Interviewer: A loop glycine stands out on our target, a bacterial ferredoxin: it has no side chain, yet both CDR1 and CDR3 of the nanobody binder meet it.

The target sequence is: MKEIPPPLPESISVAQQRMVEQLGVRHIRRHVLLCCDQTKPKCCDKQRSLIAWEYLKNRLEDLGLTGQGGVYRTKANCLRVCLGGPIAVVYPEGAWYAACDPPVLERIIQQHLIGGRVVSEHLIHLHPLPDQTAGRQGA

The starting nanobody is: EVKLVESGGGLVQPGGSLRLSCAASGSLSDFLIAGWYRQTPGKQRDLVADISSKGSTYYGDSVKGRFTISRDNTKNTVYLQMNSLKPEDTAVYYCYGVRPYLRQYWGQGTQVTVSS

Predicted starting complex, target first:
């Protein structure tokens, strides 16, 4: 493994750009990452985490929030906070949530992902990325 | 450009019913989510109910079973049917809508008063 691989063919690069546009990547307003399907299920058992993931995925689709809706979701094998799961983080606010079973996820969806107001119960920590801390007043 | 205008508020006795309407000046079909918040003086707005363009609903715990939200895209209107009203439901009710990229729009509010 000593050489840099050759560039991908242009046909693949064009297909990737179409996926980016279809997924609405350029228009993401909030991104939720959920610790689930873990190789080592330390934050909670794997089955519980997969139930949470299916709820999140299906609920965002039912609400029309994915794609051009502005909410993006990612399954993460581990978020390193390996206690009190399922663990979620939402950007750009940098809100870390514990115990994200379906009822907690619904609260996060309605109040935070749609409404823009961080949910204080189940919040572990709040740390916006540095570029997000320069704003004078929230919307 | 797009405006949301509430109507149907008023004074009603406990146990009574009211139907709120929210008319969108543009196309309601452009809203991913439309719904209702309410606010009492000195408190934050609380989510009452909302409905997605696909018809999926959410109800706050305090109104579940008593309130019904619906939307009619042909009339560009969202409705909130409020039954079994209680004094605790007294508030200014705000229509809200969410467009793509989570852009939020708010109405001016309509007063609902539940009093004997």
């Amino acid at each position: 493994m000593k050489e840099i691989p050759p560039p991908l063919p242009e046909s693949i690069s064009v297909a990737q750009q179409r996926m980016v546009e279809q997924l609405g990547v350029r228009h993401i307003r909030r991104h939720v990452l959920l610790c689930c399907d873990q190789t080592k299920p330390k934050c909670c058992d794997k089955q519980r985490s997969l139930i949470a993931w299916e709820y999140l995925k299906n609920r965002l689709e039912d609400l029309g929030l994915t794609g051009q809706g502005g909410v993006y979701r990612t399954k993460a094998n581990c978020l390193r906070v390996c206690l009190g799961g399922p663990i979620a983080v939402v950007y750009p606010e940098g809100a870390w949530y514990a115990a994200c079973d379906p009822p907690v996820l619904e609260r996060i969806i309605q109040q935070h992902l749609i409404g823009g107001r961080v949910v204080s119960e189940h919040l572990i920590h709040l740390h916006p990325l540095p570029d997000q801390t320069a704003g004078r007043q929230g919307a | 450009e797009v405006k949301l205008v509430e109507s149907g508020g008023g004074l009603v006795q406990p146990g009574g019913s009211l139907r709120l309407s929210c008319a969108a000046s543009g196309s309601l079909s452009d809203f991913l989510i439309a719904g209702w918040y309410r606010q009492t003086p000195g408190k934050q707005r609380d989510l009452v109910a909302d409905i997605s363009s696909k018809g999926s609903t959410y109800y706050g715990d305090s109104v579940k079973g008593r309130f019904t939200i619906s939307r009619d895209n042909t009339k560009n209107t969202v409705y909130l049917q409020m039954n079994s009203l209680k004094p605790e439901d007294t508030a200014v009710y705000y229509c809200y809508g969410v467009r793509p990229y989570l852009r939020q729009y708010w109405g001016q509010g309509t007063q609902v008063t539940v009093s004997s």

Designer: Every structure and outcome here is a prediction, with no binding measurement behind it. Numbering runs sequentially along each chain, without an antibody scheme, and the baseline means the best design so far.

Interviewer: The binder's Ile33, in CDR1, rests against target Leu63 and Ile114. Is I33Y a gain-of-affinity substitution?

Designer: No, predicted affinity falls sharply, and no reliable binding arrangement emerges. Tyrosine is probably too bulky for this hydrophobic spot.

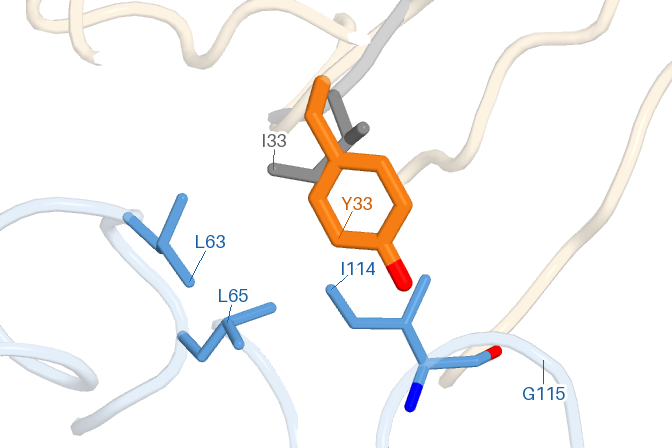
I33Y overlaid on the baseline pose, with the old side chain gray, the new one orange, and target Leu63, Leu65 and Ile114 blue. These views use one predicted model apiece and draw its polar contacts as dashes; the text goes by what most predictions agree on, which may be fewer bonds.

Interviewer: In CDR2, Ser52 hydrogen-bonds to the target's Asp62 backbone and touches Leu63. In CDR3, Leu102 lies against target Arg29, Arg30 and Val71, pairing backbones with Gly69. Say we engineer in S52N and L102S. Gain, loss, or no real change?

Designer: A large predicted loss, with no dependable pose. Serine may leave leucine's space unfilled, but either substitution could be responsible.

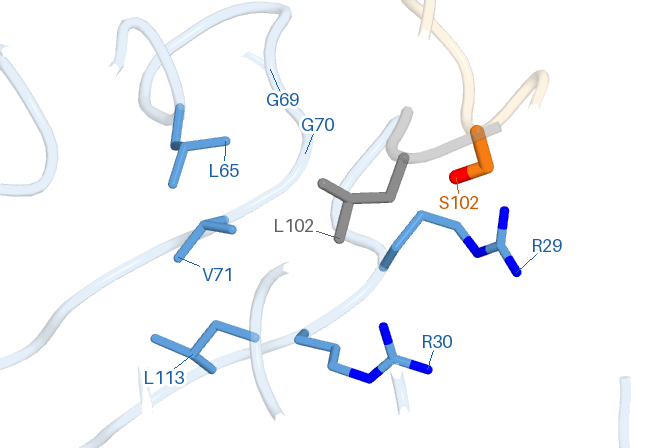
L102S overlaid on the baseline pose, near target Arg29, Arg30 and Val71.

Interviewer: CDR1's Leu32 sits against target Gly69. Imagine a variant differing only by L32P. How does its affinity compare?

Designer: Lower, as modelled. Proline only grazes target Leu63 and Gly64, and binder Tyr101 loses its backbone bond to Gly69. Leucine may help seat the neighbouring loop.

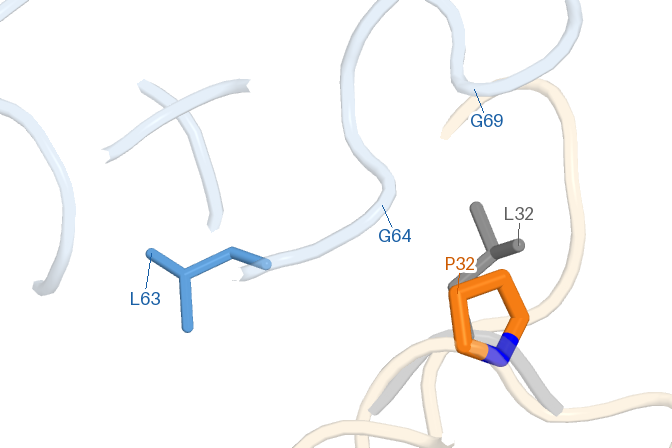
L32P beside target Leu63, Gly64 and Gly69.

Interviewer: Asp50 in CDR2 just brushes target Gln110. Does D50A improve affinity?

Designer: No, computed affinity drops steeply, and the binder finds no convincing placement. So faint a contact doesn't explain that, though the position may need a polar group.

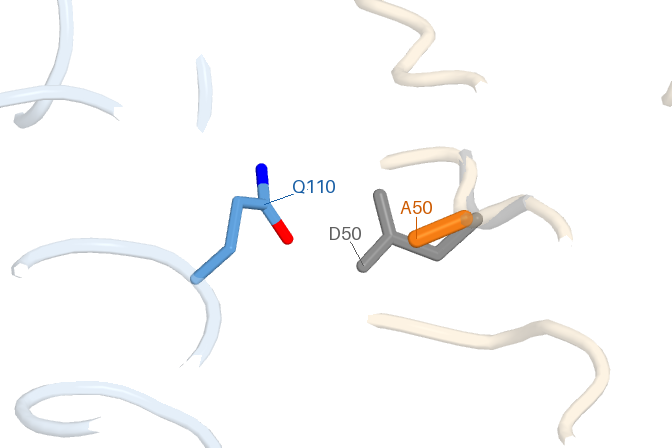
D50A overlaid on the baseline pose, beside target Gln110.

Interviewer: Say we put L102F into the binder, replacing the leucine against target Arg29, Arg30 and Val71. Gain, loss, or no real change?

Designer: A heavy predicted loss, leaving no trustworthy pose. Phenylalanine is hydrophobic too, so the likely problem is shape: a broad, rigid ring where a branched chain fits.

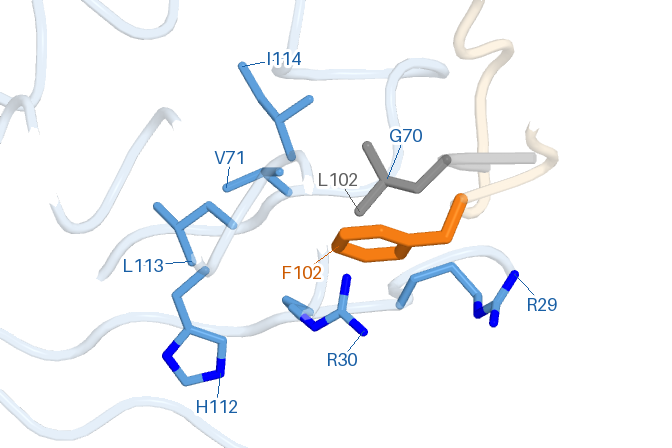
L102F overlaid on the baseline pose, among target Arg29, Arg30, Val71 and Leu113.

Interviewer: Imagine only D50S, at the binder aspartate that skims target Gln110. How does that compare?

Designer: Predicted affinity is higher, and this becomes the baseline. Serine still hardly reaches Gln110, while binder Ile33 shifts from target Leu63 to Leu65. Shedding the charge while staying polar may be what helps.

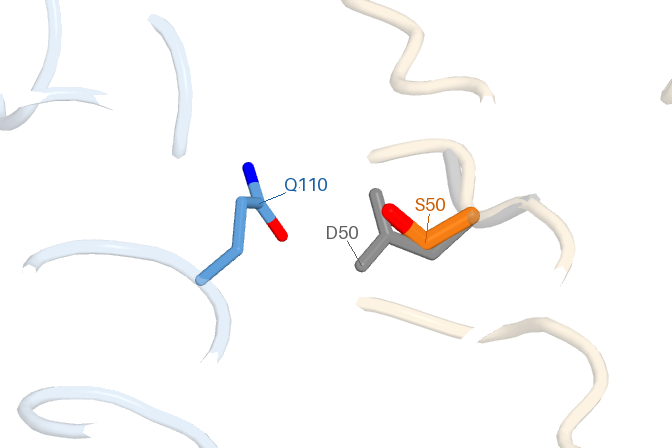
D50S next to target Gln110.

Interviewer: Binder Ser50 now has that marginal contact with target Gln110. Is S50N a gain-of-affinity substitution?

Designer: Yes, modelled affinity improves, and Asn50 is carried forward. It hydrogen-bonds to Gln110, suggesting that a neutral amide supplies the reach serine lacks without aspartate's charge.

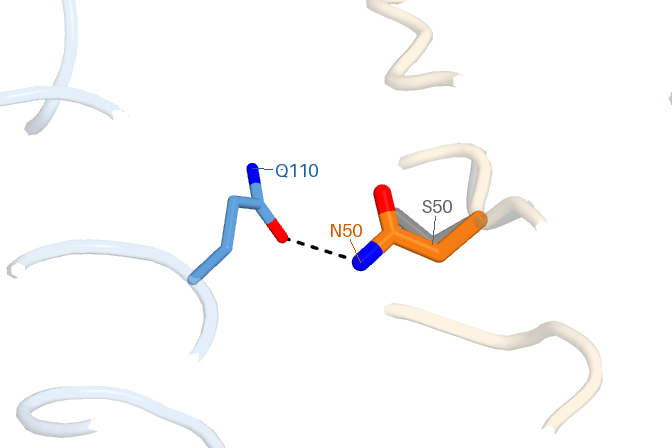
S50N next to target Gln110.

Interviewer: In CDR2, Ser56 touches target Asp62, and Tyr58 lies across target Glu106 and Gln110. Say we introduce S56Q and Y58Q. Gain, loss, or neither?

Designer: A large computed loss. Both glutamines keep those contacts, and Gln56 adds a hydrogen bond to target Arg59. But binder Ser52 and Thr57 lose their hydrogen bonds, and Lys54 its salt bridge to target Glu61. The loop seems to be unsettled, though neither substitution can be singled out.

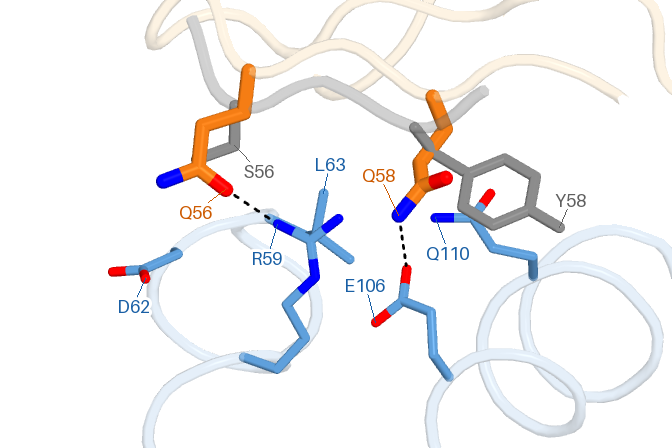
S56Q and Y58Q with target Arg59, Asp62, Glu106 and Gln110.

Interviewer: CDR3's Tyr101 contacts target His27, Arg29 and Gln68, with hydrogen bonds to Gln68 and Gly69. Imagine Y101L alone. How does affinity compare?

Designer: Roughly unchanged in the prediction, so the baseline stays. Leucine gives up Gln68 but keeps the others, and framework Arg45 loses its backbone bond to target Arg117. The aromatic ring appears dispensable.

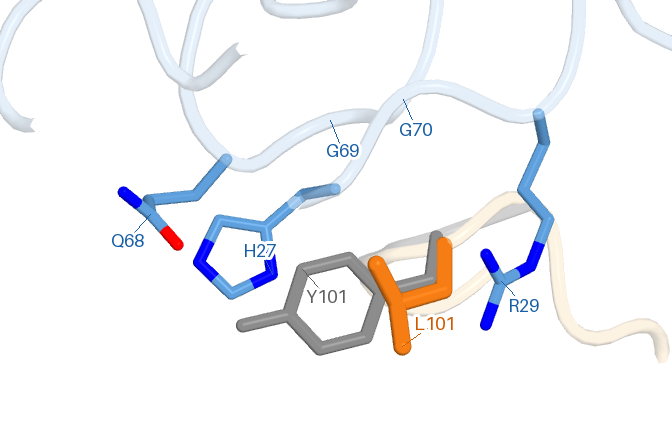
Y101L with target His27, Arg29, Gln68 and Gly69.

Interviewer: Binder Tyr58 leans on target Glu106 and Gln110. Does Y58W raise affinity?

Designer: No, it reduces predicted affinity. Tryptophan touches the same residues, so the contacts offer no clear explanation.

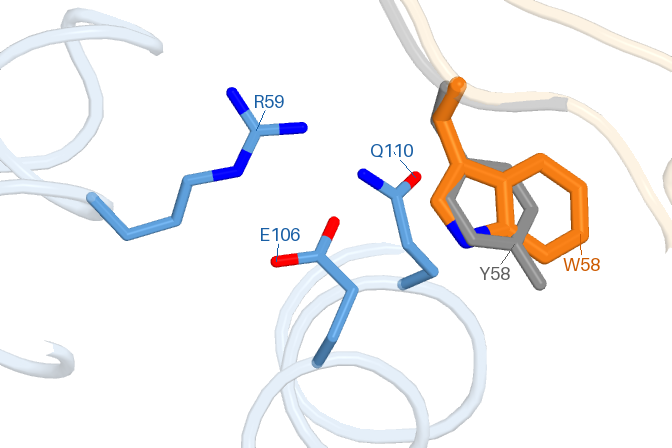
Y58W with target Arg59, Glu106 and Gln110.

Interviewer: Say we make S52T, where the binder's serine bonds to the target's Asp62 backbone and touches Leu63. Gain, loss, or no real change?

Designer: A predicted loss. Threonine keeps Leu63 but loses the hydrogen bond. Binder Lys54 loses its bonds to target Glu61, and binder Leu32 leaves Gly69, although framework Asp46 gains a salt bridge to target Arg117. Even an extra methyl may crowd this position.

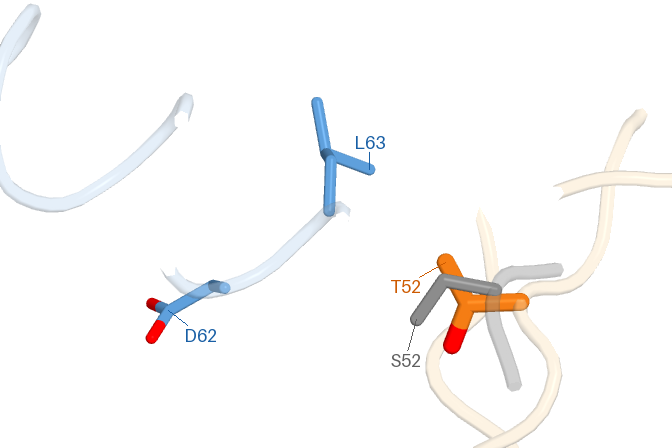
S52T beside target Asp62 and Leu63.

Interviewer: Imagine S52L instead, replacing that same serine against target Asp62 and Leu63. How does it compare?

Designer: Expected affinity is far lower, with no credible complex. Leucine is larger and has no hydroxyl, which fits a need for something small that bonds to the target backbone.

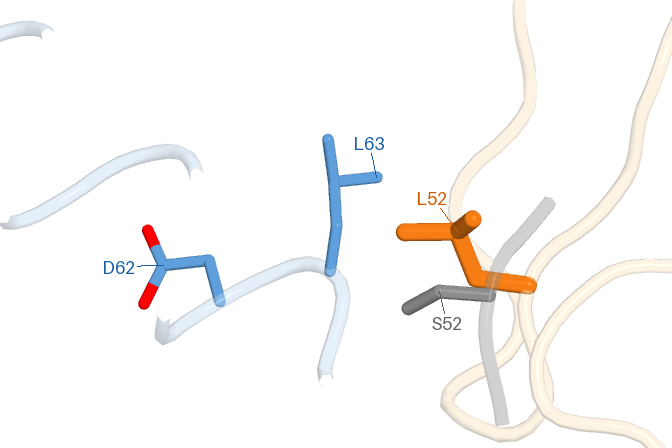
S52L beside target Asp62 and Leu63.

Interviewer: Back to binder Leu32, on target Gly69. Is L32F a gain-of-affinity substitution?

Designer: No, computed affinity declines. Yet the ring touches target Gly64, Gln68 and Gly69, and binder Tyr101 gains a backbone hydrogen bond to target Arg29. Added contacts need not mean a better fit, and these leave the decline unexplained.

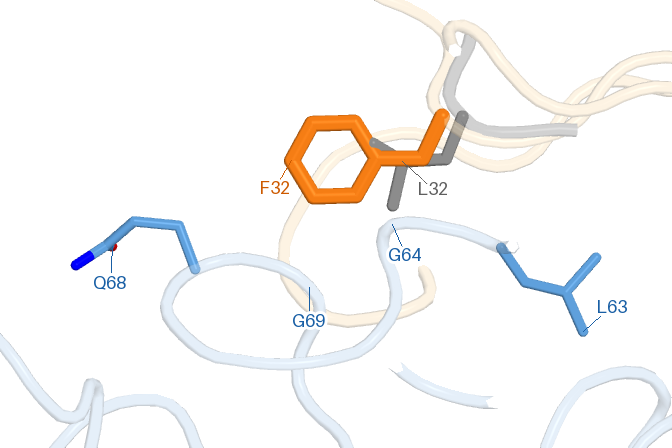
L32F with target Gly64, Gln68 and Gly69.

Interviewer: Say we combine L32Y and L102R, replacing the binder leucine on target Gly69 and the one against Arg29, Arg30 and Val71. Gain, loss, or neither?

Designer: A severe predicted loss, and the pose becomes uncertain. Placing arginine near target arginines is plausibly unfavorable, but the tyrosine may contribute too.

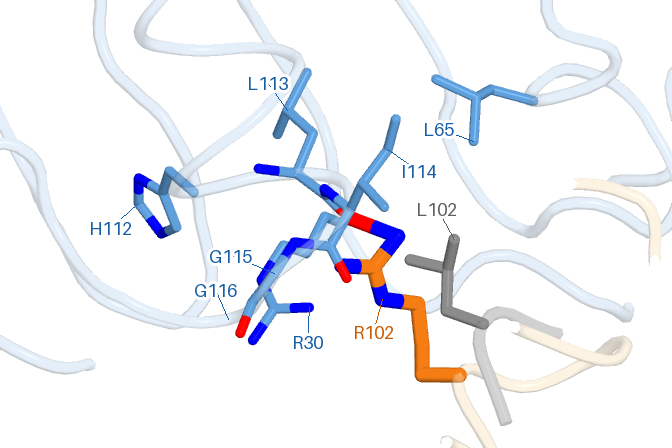
L102R with target Arg30, Leu65, Leu113 and Ile114.

Interviewer: Imagine only Y58D, at the binder tyrosine spanning target Glu106 and Gln110. Where does affinity land?

Designer: Far below the baseline, as modelled. Aspartate forms a salt bridge with target Arg59 but sits near negatively charged Glu106. Binder Ser52 loses its contacts, while framework Tyr37 and Tyr96 gain some. Repulsion and lost ring packing probably outweigh the additions.

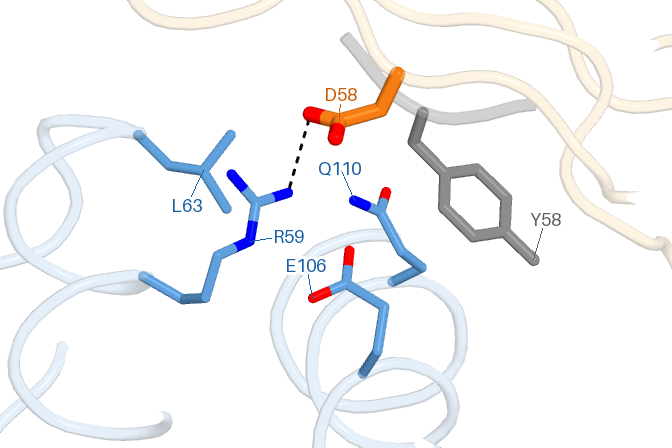
Y58D with target Arg59, Glu106 and Gln110.

Interviewer: Binder Ser56 touches target Asp62, while binder Tyr101 meets target His27, Arg29, Gln68 and Gly69. Do S56K and Y101E together raise affinity?

Designer: Yes, predicted affinity improves, and both join the baseline. Lys56 still touches Asp62. Glu101 forms a salt bridge with Arg29 and a hydrogen bond with His27, keeping the backbone pairing. Binder Pro100 now meets target Gln68, while Arg45 loses its bond to target Arg117. Charge complementarity is a plausible reason, but neither substitution is tested alone.

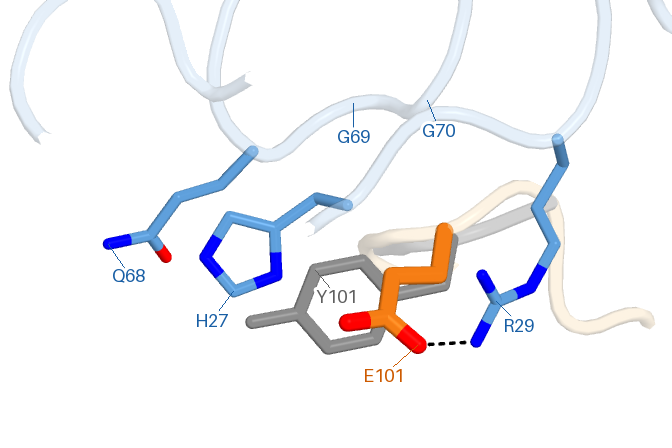
Y101E with target His27, Arg29, Gln68 and Gly69.

Interviewer: Say we add P100R, at that CDR3 proline against target Gln68. Gain, loss, or no real change?

Designer: No real change is predicted, so proline stays. Arginine hydrogen-bonds to target His27 and Gln68, and binder Arg45 regains its bond. The cost of ordering a flexible side chain may cancel the benefit.

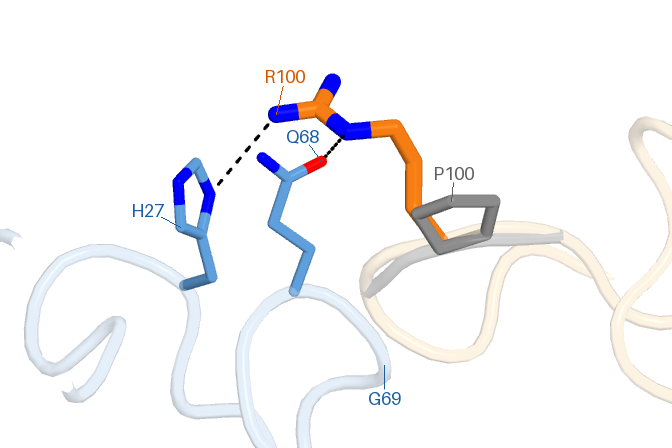
P100R with target His27, Gln68 and Gly69.

Interviewer: Binder Ile33 now nestles against target Leu65 and Ile114. Imagine I33V alone. How does affinity compare?

Designer: Lower, by prediction. Valine keeps Ile114 but loses Leu65, and despite new contacts elsewhere, binder Thr57 loses its backbone bond to target Arg59. Valine seems too short to fill the space.

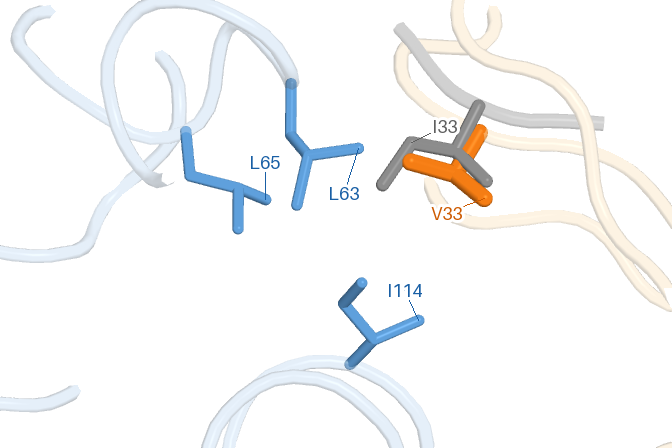
I33V with target Leu63, Leu65 and Ile114.

Interviewer: Which design comes out best overall?

Designer: The one carrying D50N, S56K and Y101E relative to the start. It is predicted to bind far better than the starting nanobody, with a confidently modelled interface.

Its sequence is: EVKLVESGGGLVQPGGSLRLSCAASGSLSDFLIAGWYRQTPGKQRDLVANISSKGKTYYGDSVKGRFTISRDNTKNTVYLQMNSLKPEDTAVYYCYGVRPELRQYWGQGTQVTVSS

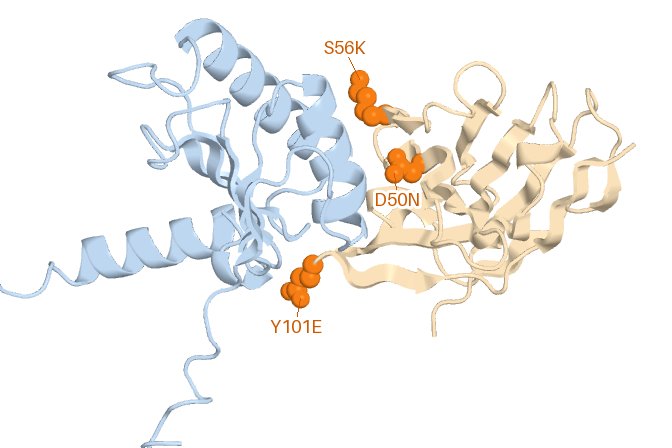
The whole final complex, with the target pale blue, the binder pale orange, and side chains that differ from the start as orange spheres.

Interviewer: What does this target want from a binder?

Designer: The predictions favor closely fitted aliphatic side chains: binder Leu32 on target Gly69, Ile33 against target Leu65 and Ile114, and Leu102 against target Arg29 and Val71. In CDR2, they favor neutral, polar Asn50 bonding to target Gln110, small Ser52 at the target's Asp62 backbone, and Tyr58 across target Glu106 and Gln110.

Binder positions 100 and 101 are more tolerant, with backbone pairing to target Gly69 kept by each residue tried at 101. Glutamate there, facing target Arg29, is favored in combination with lysine at 56. The predictions argue against rings at binder positions 32, 33 and 102, shortening 33, alanine at 50, extra bulk at 52, and tryptophan or negative charge at 58.